The target is a DUF4352 domain-containing protein from Bacillus.

Target sequence: MFKVLDVAVYNRQEEPITLNSNNFKLIDGTGREYHISNESQLVLKAANTATFKFGVLNPNENSEGNIVFDIPKNTQGLTLKVSGDMLDKGIELKVE

Starting nanobody, numbered sequentially along the chain: EVQLVESGGGLVQAGGSLRLSCVASGIGSRLDSMAWYRQPPGNERDWVATIIGRSTDYADSVKGRFTVSRDNAKNTLYLQMNSLEPEDTATYYCWDAIRQIWGQGTLVTVSS

Folding the sequences together gives this model.
């Protein structure tokens, strides 16, 4: 099944940061990790849905949109994990 | 540094209610992807409830009895526990999945 999250990232630093799909993972209650589904991101983009914009994020800018994970049906205990590299750069993350 | 502190545990009779709190503090603390776990005496830590953005999910054993919520203004995660059973006896932990940090836990004891 597809899990869709609306995510916003704000760069509060003085330097640009680079955002890529590796920065986001879902983890289930057993500790299994899931990556963003590149195929489903393309489907959302083709459907003109507000997909998350990866790439360079300049100081005081934000990037927001949907990220999609393809996960097994009936998966429980899902939480969103972000890379420690992103956290160390002092960004602001919101999930809506 | 971000810290999580649980509170609200205690001794309660079966059928009773408790509300647990988890206060997040420190630079960059947020409640966007949080969970509650519990560790019964002598057992492994079990998943209880998850909140990601506006989405919530619950373990089958607590569904309909427990409710997870948050108050962003107070930077606090809550677990409302109703219709408590002796099997709910455990140390309850909150977990910040984005930062991979646990709270220190709060003990809930449900007597028959």
């Amino acid at each position: 099944m597809f899990k869709v999250l609306d995510v916003a990232v704000y760069n509060r630093q003085e330097e640009p940061i680079t955002l890529n799909s590796n920065n986001f993972k879902l983890i289930d209650g057993t500790g299994r990790e899931y990556h963003i589904s590149n195929e489903s991101q393309l489907v959302l983009k083709a459907a003109n849905t507000a997909t998350f914009k990866f790439g360079v994020l300049n100081p005081n800018e934000n990037s927001e949109g949907n990220i999609v994970f393809d996960i097994p049906k009936n998966t429980q205990g899902l939480t969103l994990k972000v890379s420690g590299d992103m956290l160390d750069k002092g960004i602001e993350l919101k999930v809506e | 540094e971000v810290q999580l502190v649980e509170s609200g545990g205690g001794l309660v009779q079966a059928g009773g209610s408790l509300r647990l709190s988890c206060v997040a503090s420190g630079i960059g603390s947020r409640l966007d992807s949080m969970a509650w776990y519990r560790q019964p005496p002598g057992n492994e830590r079990d998943w209880v409830a998850t909140i990601i953005g506006r989405s919530t999910d619950y373990a089958d054993s607590v569904k309909g009895r427990f409710t997870v919520s948050r108050d962003n203004a107070k930077n606090t995660l809550y677990l409302q526990m109703n219709s408590l059973e002796p099997e709910d006896t455990a140390t309850y932990y909150c977990w910040d999945a984005i930062r991979q940090i646990w709270g220190q836990g709060t003990l809930v004891t449900v007597s028959s």

All structures and outcomes here are model predictions, and none has been checked by experiment.

How does the mutant R30K/T50R compare with the starting design, the first incumbent?

Prediction: It scores far below. In the incumbent, R30 in CDR1 hydrogen-bonds to the backbone of target L93, and T50 in CDR2 packs against target T79. The mutant has no reliable pose, so its contacts are unknown, but a long, charged arginine may not fit where threonine sat. Swaps carry forward only when a mutant scores above the incumbent, so both are dropped.

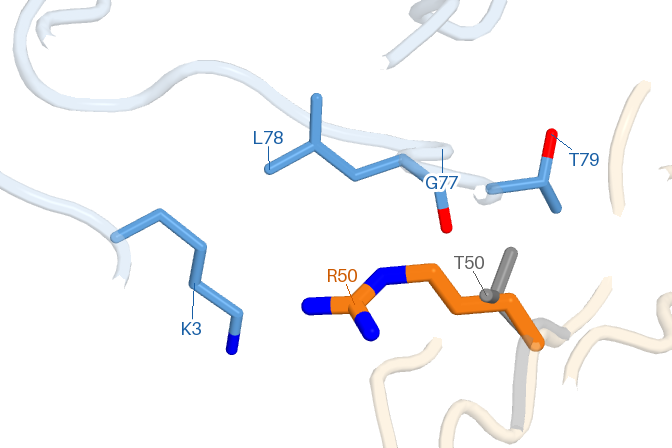
T50R (old side chain gray, new orange) overlaid on the incumbent's pose near target G77, L78 and T79 (blue). Only one of the repeated predictions is pictured each time, with dashes for its possible hydrogen bonds; some don't hold up in repeat predictions, and the text doesn't count them.

What does G53K/S55N do in CDR2?

Prediction: The modelled interaction gets much weaker. Binder G53 only grazes target V95 and E96, while S55 hydrogen-bonds to target K3. Lysine might seem a good partner for E96, yet no dependable complex emerges. The loop may need glycine's small size or backbone freedom, though the asparagine could also be responsible.

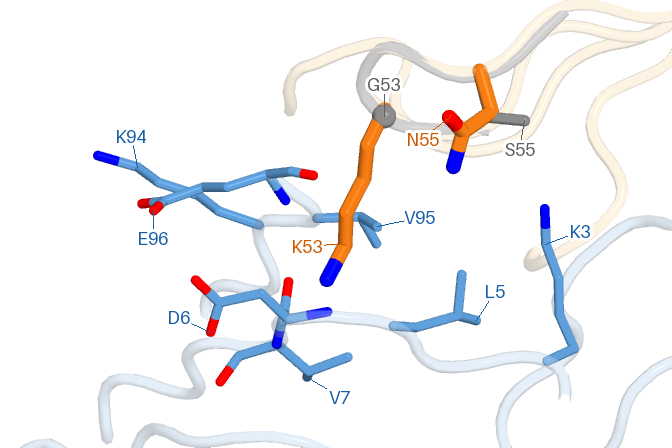
G53K/S55N overlaid on the incumbent's pose near target K3, V95 and E96.

What if two CDR1 neighbours trade side chains, as in D32S/S33D?

Prediction: Predicted affinity falls sharply. Binder D32 packs on target K94 and V95 and hydrogen-bonds to the V95 backbone; S33 both packs on target L80 and bonds to its backbone. The mutant cannot be placed with confidence. Setting a carboxylate against a leucine may cost more in lost hydration than it repays.

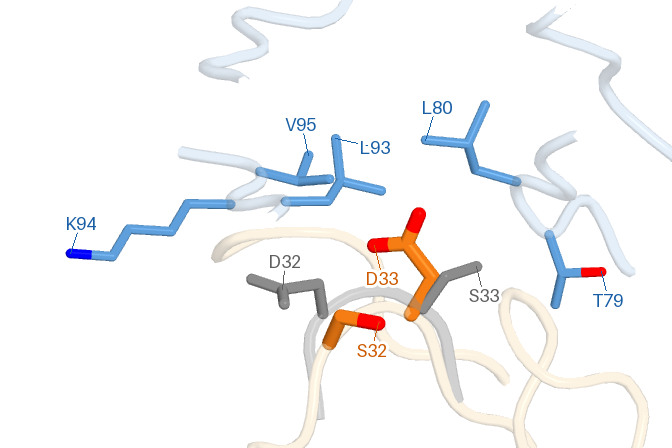
D32S/S33D overlaid on the incumbent's pose near target L80, K94 and V95.

How does S33R/R54D/D57N fare?

Prediction: This mutant lands far below the incumbent. Arginine replaces the binder's compact serine at target L80, perhaps crowding it. In CDR2, R54 lightly touches target E96, so aspartate there could meet repulsion, and D57 brushes target T75, Q76 and G77. Without a settled pose, these effects cannot be separated.

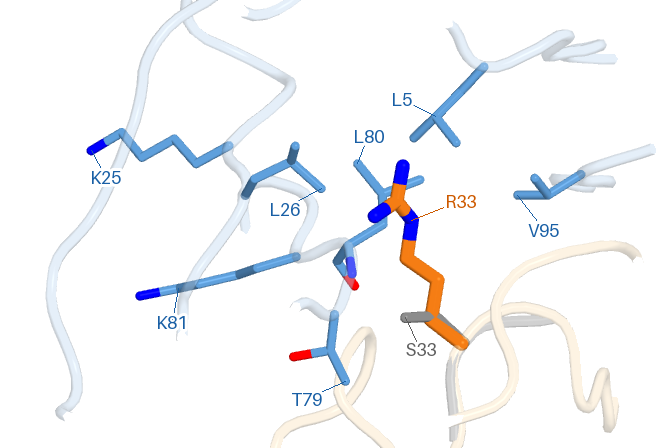
S33R overlaid on the incumbent's pose near target T79, L80 and K81.

What follows from D32E/S33G/I52G?

Prediction: A large drop in predicted affinity follows, with no convincing pose. Binder I52, in CDR2, packs against target L5, L78 and T79, and glycine leaves nothing to cover that largely hydrophobic patch. S33G also removes the hydroxyl beside target L80, while D32E lengthens the acid beside target K94. The stripped side chains are plausible causes.

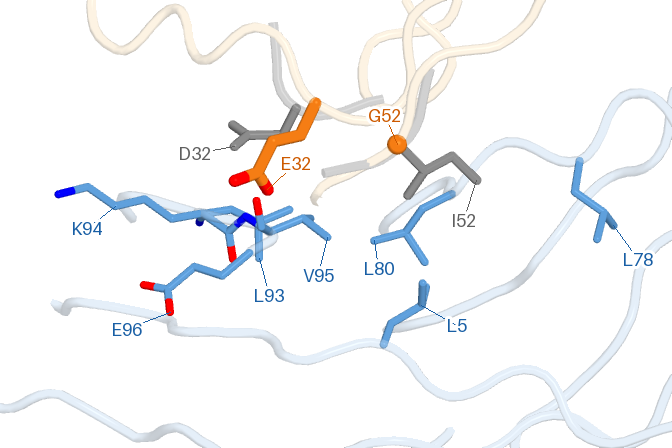
I52G and D32E overlaid on the incumbent's pose near target L5, L78, K94 and V95.

Where does T50V/D57E/I98L rank?

Prediction: It scores far below the incumbent. Binder I98, in CDR3, packs on target V82, L87 and L93 and shares a backbone-to-backbone hydrogen bond with target L80. T50V exchanges a hydroxyl for a methyl beside target T79, and D57E extends an acid near target Q76. All are conservative swaps, and the old contacts do not explain why the pose becomes uncertain.

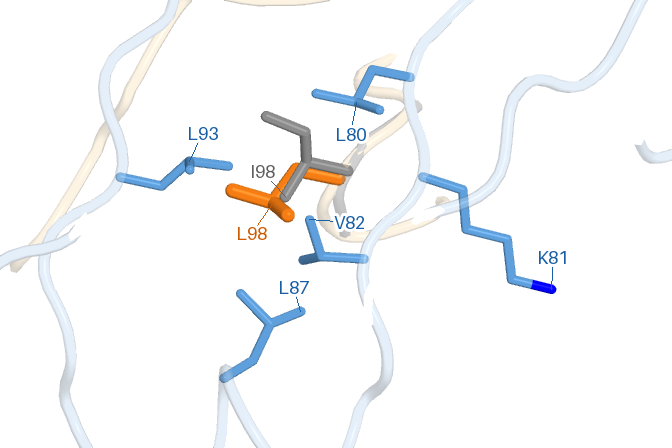
I98L overlaid on the incumbent's pose near target V82, L87 and L93.

What is the effect of G53L/D57S/A97Q?

Prediction: The modelled interaction weakens greatly, leaving no trustworthy pose. Binder A97, in CDR3, rests its methyl group on target T79, where glutamine may be too long. Leucine adds bulk at binder position 53, near target V95, and serine removes the charge near target Q76. Crowding is a reasonable guess.

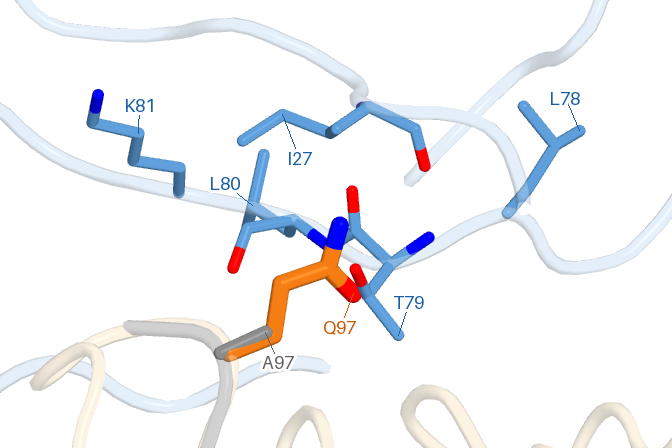
A97Q overlaid on the incumbent's pose near target L78, T79 and L80.

What happens with R30W/G53V/R54N?

Prediction: Predicted affinity falls steeply. Tryptophan puts a rigid ring where binder R30 reaches the backbone of target L93, and R54N removes a positive charge near target E96. Valine, branched close to the backbone, could strain the loop at binder position 53. No secure placement is found to test these ideas against.

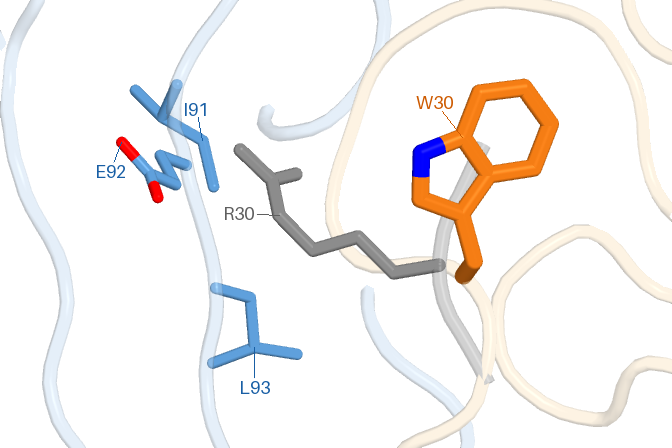
R30W overlaid on the incumbent's pose near target I91, E92 and L93.

How does the incumbent respond to R30L/A35T/W95S?

Prediction: The mutant scores far lower. A leucine side chain cannot make the hydrogen bond that binder R30 offers target L93. Binder A35 in CDR1 and W95 in CDR3 only skim target T79, but losing a large tryptophan might disturb the nanobody's own packing. The new contacts remain unresolved.

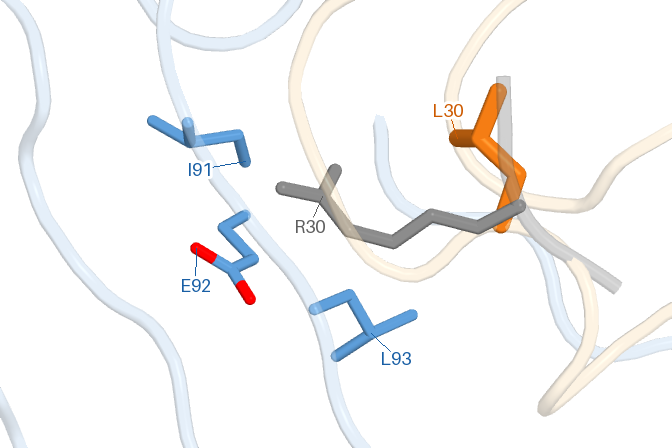
R30L with target I91, E92 and L93.

What about A35T/S55W/D57M?

Prediction: The modelled interaction is far weaker, and its geometry uncertain. Two small polar CDR2 residues become large and hydrophobic: S55, the partner of target K3, and D57, beside target T75 to G77. These polar surroundings may repay such side chains poorly. A35T also adds bulk near target T79.

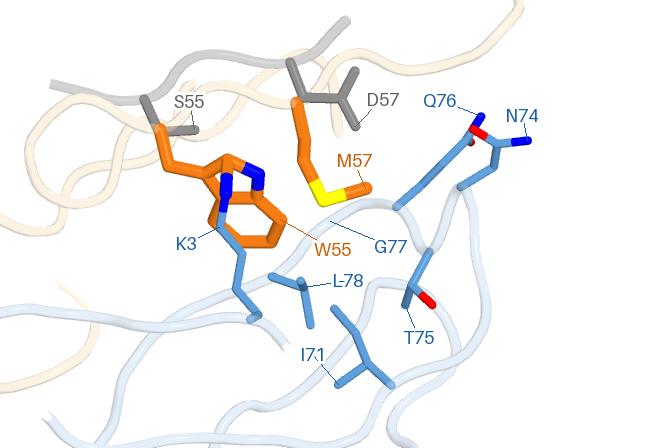
S55W and D57M with target K3, T75, Q76 and G77.

What does pairing two earlier swaps as D32E/G53K give?

Prediction: It gives much lower predicted affinity and no firm pose. Binder position 32 keeps its negative charge beside target K94, while position 53 gains a lysine near target V95 and E96. Every mutant that replaces G53 has scored far lower, which casts suspicion on that swap without isolating it.

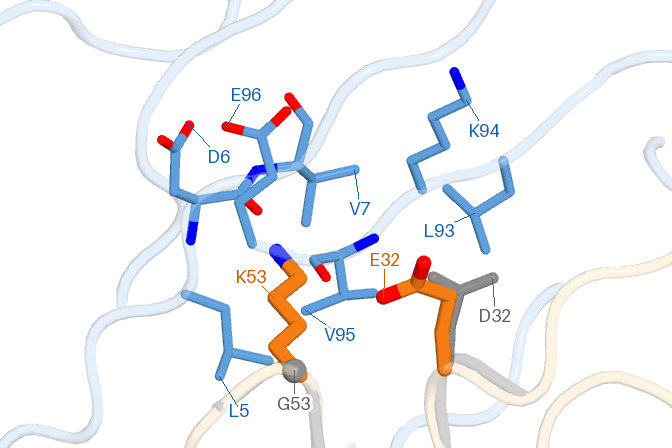
D32E/G53K overlaid on the incumbent's pose near target K94, V95 and E96.

How does R30N/R99I compare?

Prediction: It scores about level with the incumbent, which stays. Binder N30 keeps the hydrogen bond to the backbone of target L93, so that contact does not require arginine. In CDR3, I99 packs on target L87, which R99 hardly reached. The bond from binder S55 to target K3 disappears, perhaps offsetting the added hydrophobic contact.

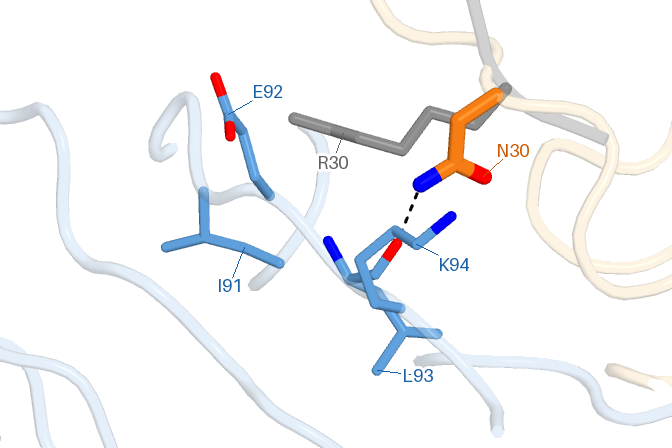
R30N with target E92, L93 and K94.

What comes of R30K/S33L/T50N?

Prediction: Predicted affinity falls a long way. Leucine at binder position 33 could in principle pack on target L80, but it is larger than serine and has no hydroxyl for backbone bonding. The other swaps alter the binder's contacts with target L93 and T79. With the pose undetermined, no single cause stands out.

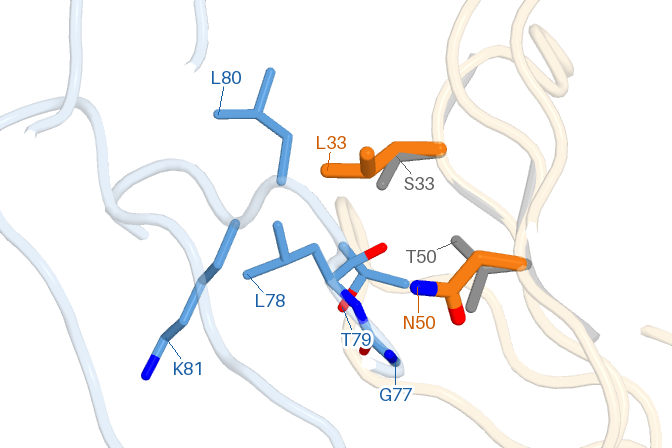
S33L and T50N overlaid on the incumbent's pose near target T79 and L80.

Where does S33Y/S55Q/Y58T stand?

Prediction: It stands far below the incumbent and lacks a credible pose. Tyrosine keeps a hydroxyl at binder position 33 but carries it on a long ring, probably a poor substitute for serine against target L80. In CDR2, S55Q lengthens the partner of target K3, and Y58T removes a ring that brushes target Q76.

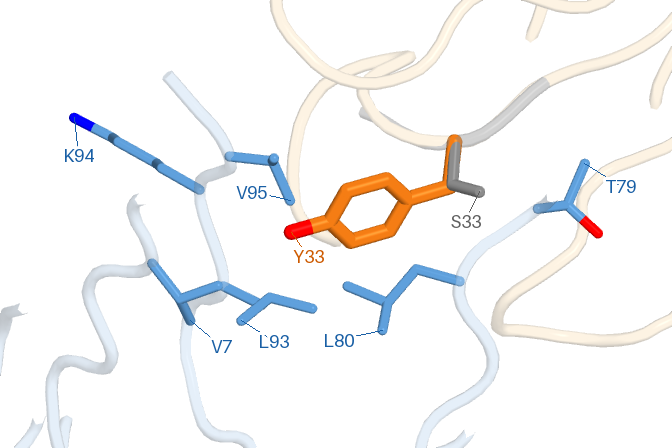
S33Y overlaid on the incumbent's pose near target L80, L93 and V95.

What do the CDR2 swaps T50R/G53Y/D57S do?

Prediction: They make the modelled interaction much weaker. Large side chains replace binder T50, against target T79, and G53, near target V95, while the acid near target Q76 goes. No clear pose results. As with earlier mutants, this part of the binder may have little room to spare.

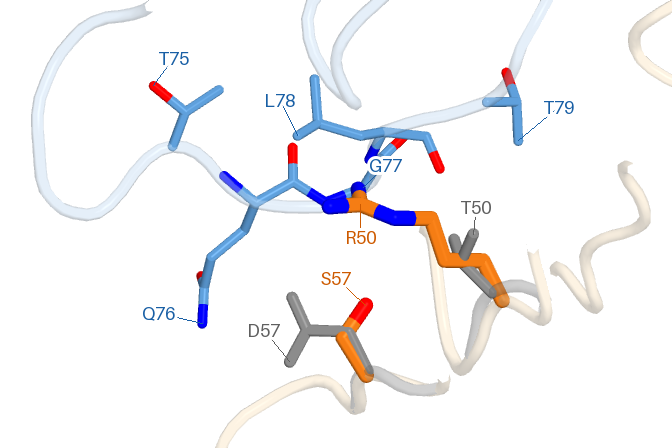
T50R and D57S overlaid on the incumbent's pose near target Q76, G77 and T79.

How does the CDR1 mutant D32Y/S33N/M34L score?

Prediction: It scores far below the incumbent, with no dependable contacts to inspect. Tyrosine replaces the binder's compact acid at target K94 and V95, asparagine enlarges the residue at target L80, and M34 had only a glancing contact with target T79. Every replacement of S33 has accompanied a large fall, suggesting that serine suits this spot.

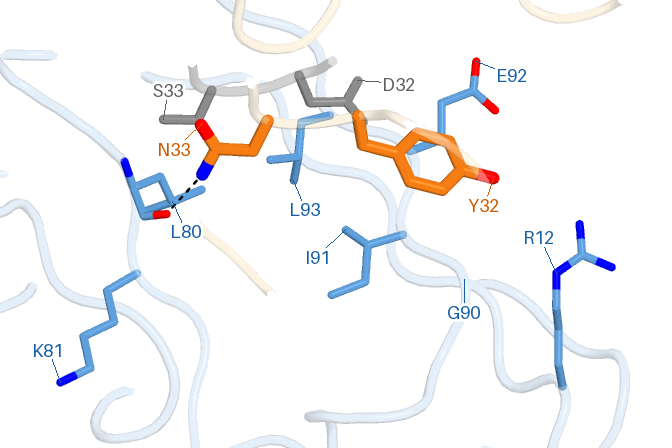
D32Y and S33N with target L80, E92 and L93.

What results from T50G/I52F?

Prediction: Predicted affinity drops heavily, and the placement is unreliable. Glycine removes the binder side chain that packs on target T79. Phenylalanine keeps binder position 52 hydrophobic, but its flat ring may fit poorly among target L5, L78 and T79. Either swap could account for the fall.

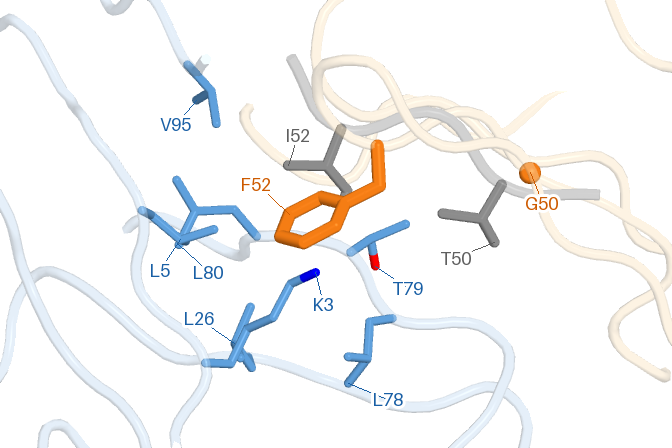
T50G/I52F overlaid on the incumbent's pose near target L5, L78 and T79.

What happens with G28N/D32N/I52L?

Prediction: The modelled interaction gets stronger, and this mutant becomes the incumbent. Binder L52 keeps isoleucine's contacts with target L5, L78 and T79 and adds L80 and V95, so its different branching may suit the hydrophobic patch. Binder N32 still packs on target K94 and V95, but its hydrogen bond moves from the V95 backbone to that of L93. In CDR1, N28 just reaches target E92, where glycine had no steady contact.

The binder loses the hydrogen bonds from R30 to target L93 and from S55 to target K3, so neither seems essential. Broader packing may outweigh them, but the three swaps share the credit.

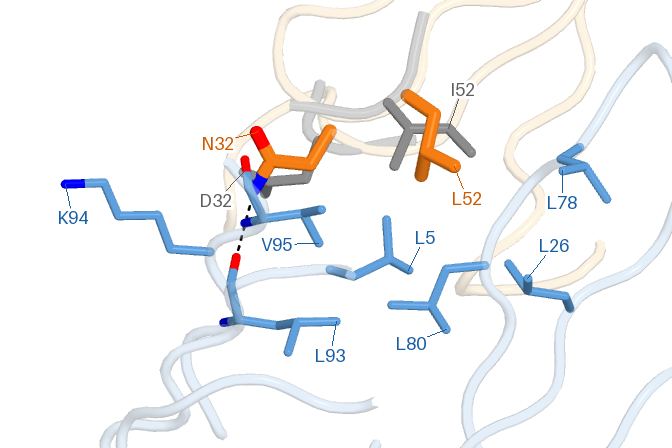
I52L and D32N with target L5, L80, L93 and V95.

How does N32E/I98L fare against this incumbent?

Prediction: Predicted affinity rises, and both swaps are kept. Binder E32 packs on target L93 and K94 and hydrogen-bonds to the V95 backbone, where N32 bonded to that of L93. Its charge may suit the nearby lysine, though no salt bridge is modelled. Binder L98 packs on target V82 and L93 just as I98 did, and S33 stops packing on target L80, so the contacts do not clearly explain the gain.

Both E32 and L98 appeared earlier in mutants that scored far lower. A swap cannot be judged apart from its companions and background.

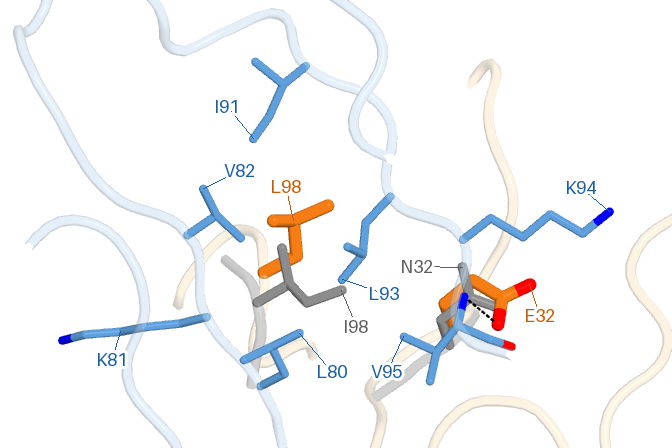
N32E/I98L with target V82, L93, K94 and V95.

The best design overall is this last mutant, G28N/D32E/I52L/I98L relative to the start. It scores far above the starting design, and its predicted interface is moderately confident.

Final sequence: EVQLVESGGGLVQAGGSLRLSCVASGINSRLESMAWYRQPPGNERDWVATILGRSTDYADSVKGRFTVSRDNAKNTLYLQMNSLEPEDTATYYCWDALRQIWGQGTLVTVSS

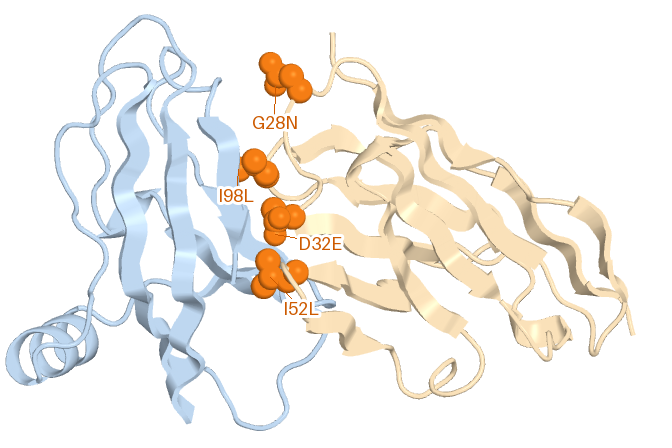
The final complex, with the target pale blue, the binder pale orange and the changed side chains as orange spheres.

What does this target want from a binder?

The predictions favor medium-sized aliphatic side chains on its hydrophobic strand residues: binder L52 against target L5 and V95, and binder L98 against target V82 and L93. They also favor polar partners for its backbone, with binder E32 bonding to target V95, the small S33 to target L80 and D57 to target G77.

Around these, the binder's framework W47 covers target G29, Q76 and G77, and its compact T50 meets target G77. Binder W95 and A97 pack on target T79, binder Q100 packs on target K81, and binder R54 forms a salt bridge with target E96. Binder R30 sits near the like-charged target K94, a possible liability.

The predictions argue against replacing binder S33, T50 or G53, especially with bulky or charged residues, and against glycine or an aromatic ring at position 52. Because every mutant combines several swaps, these cautions are inferences from recurring patterns.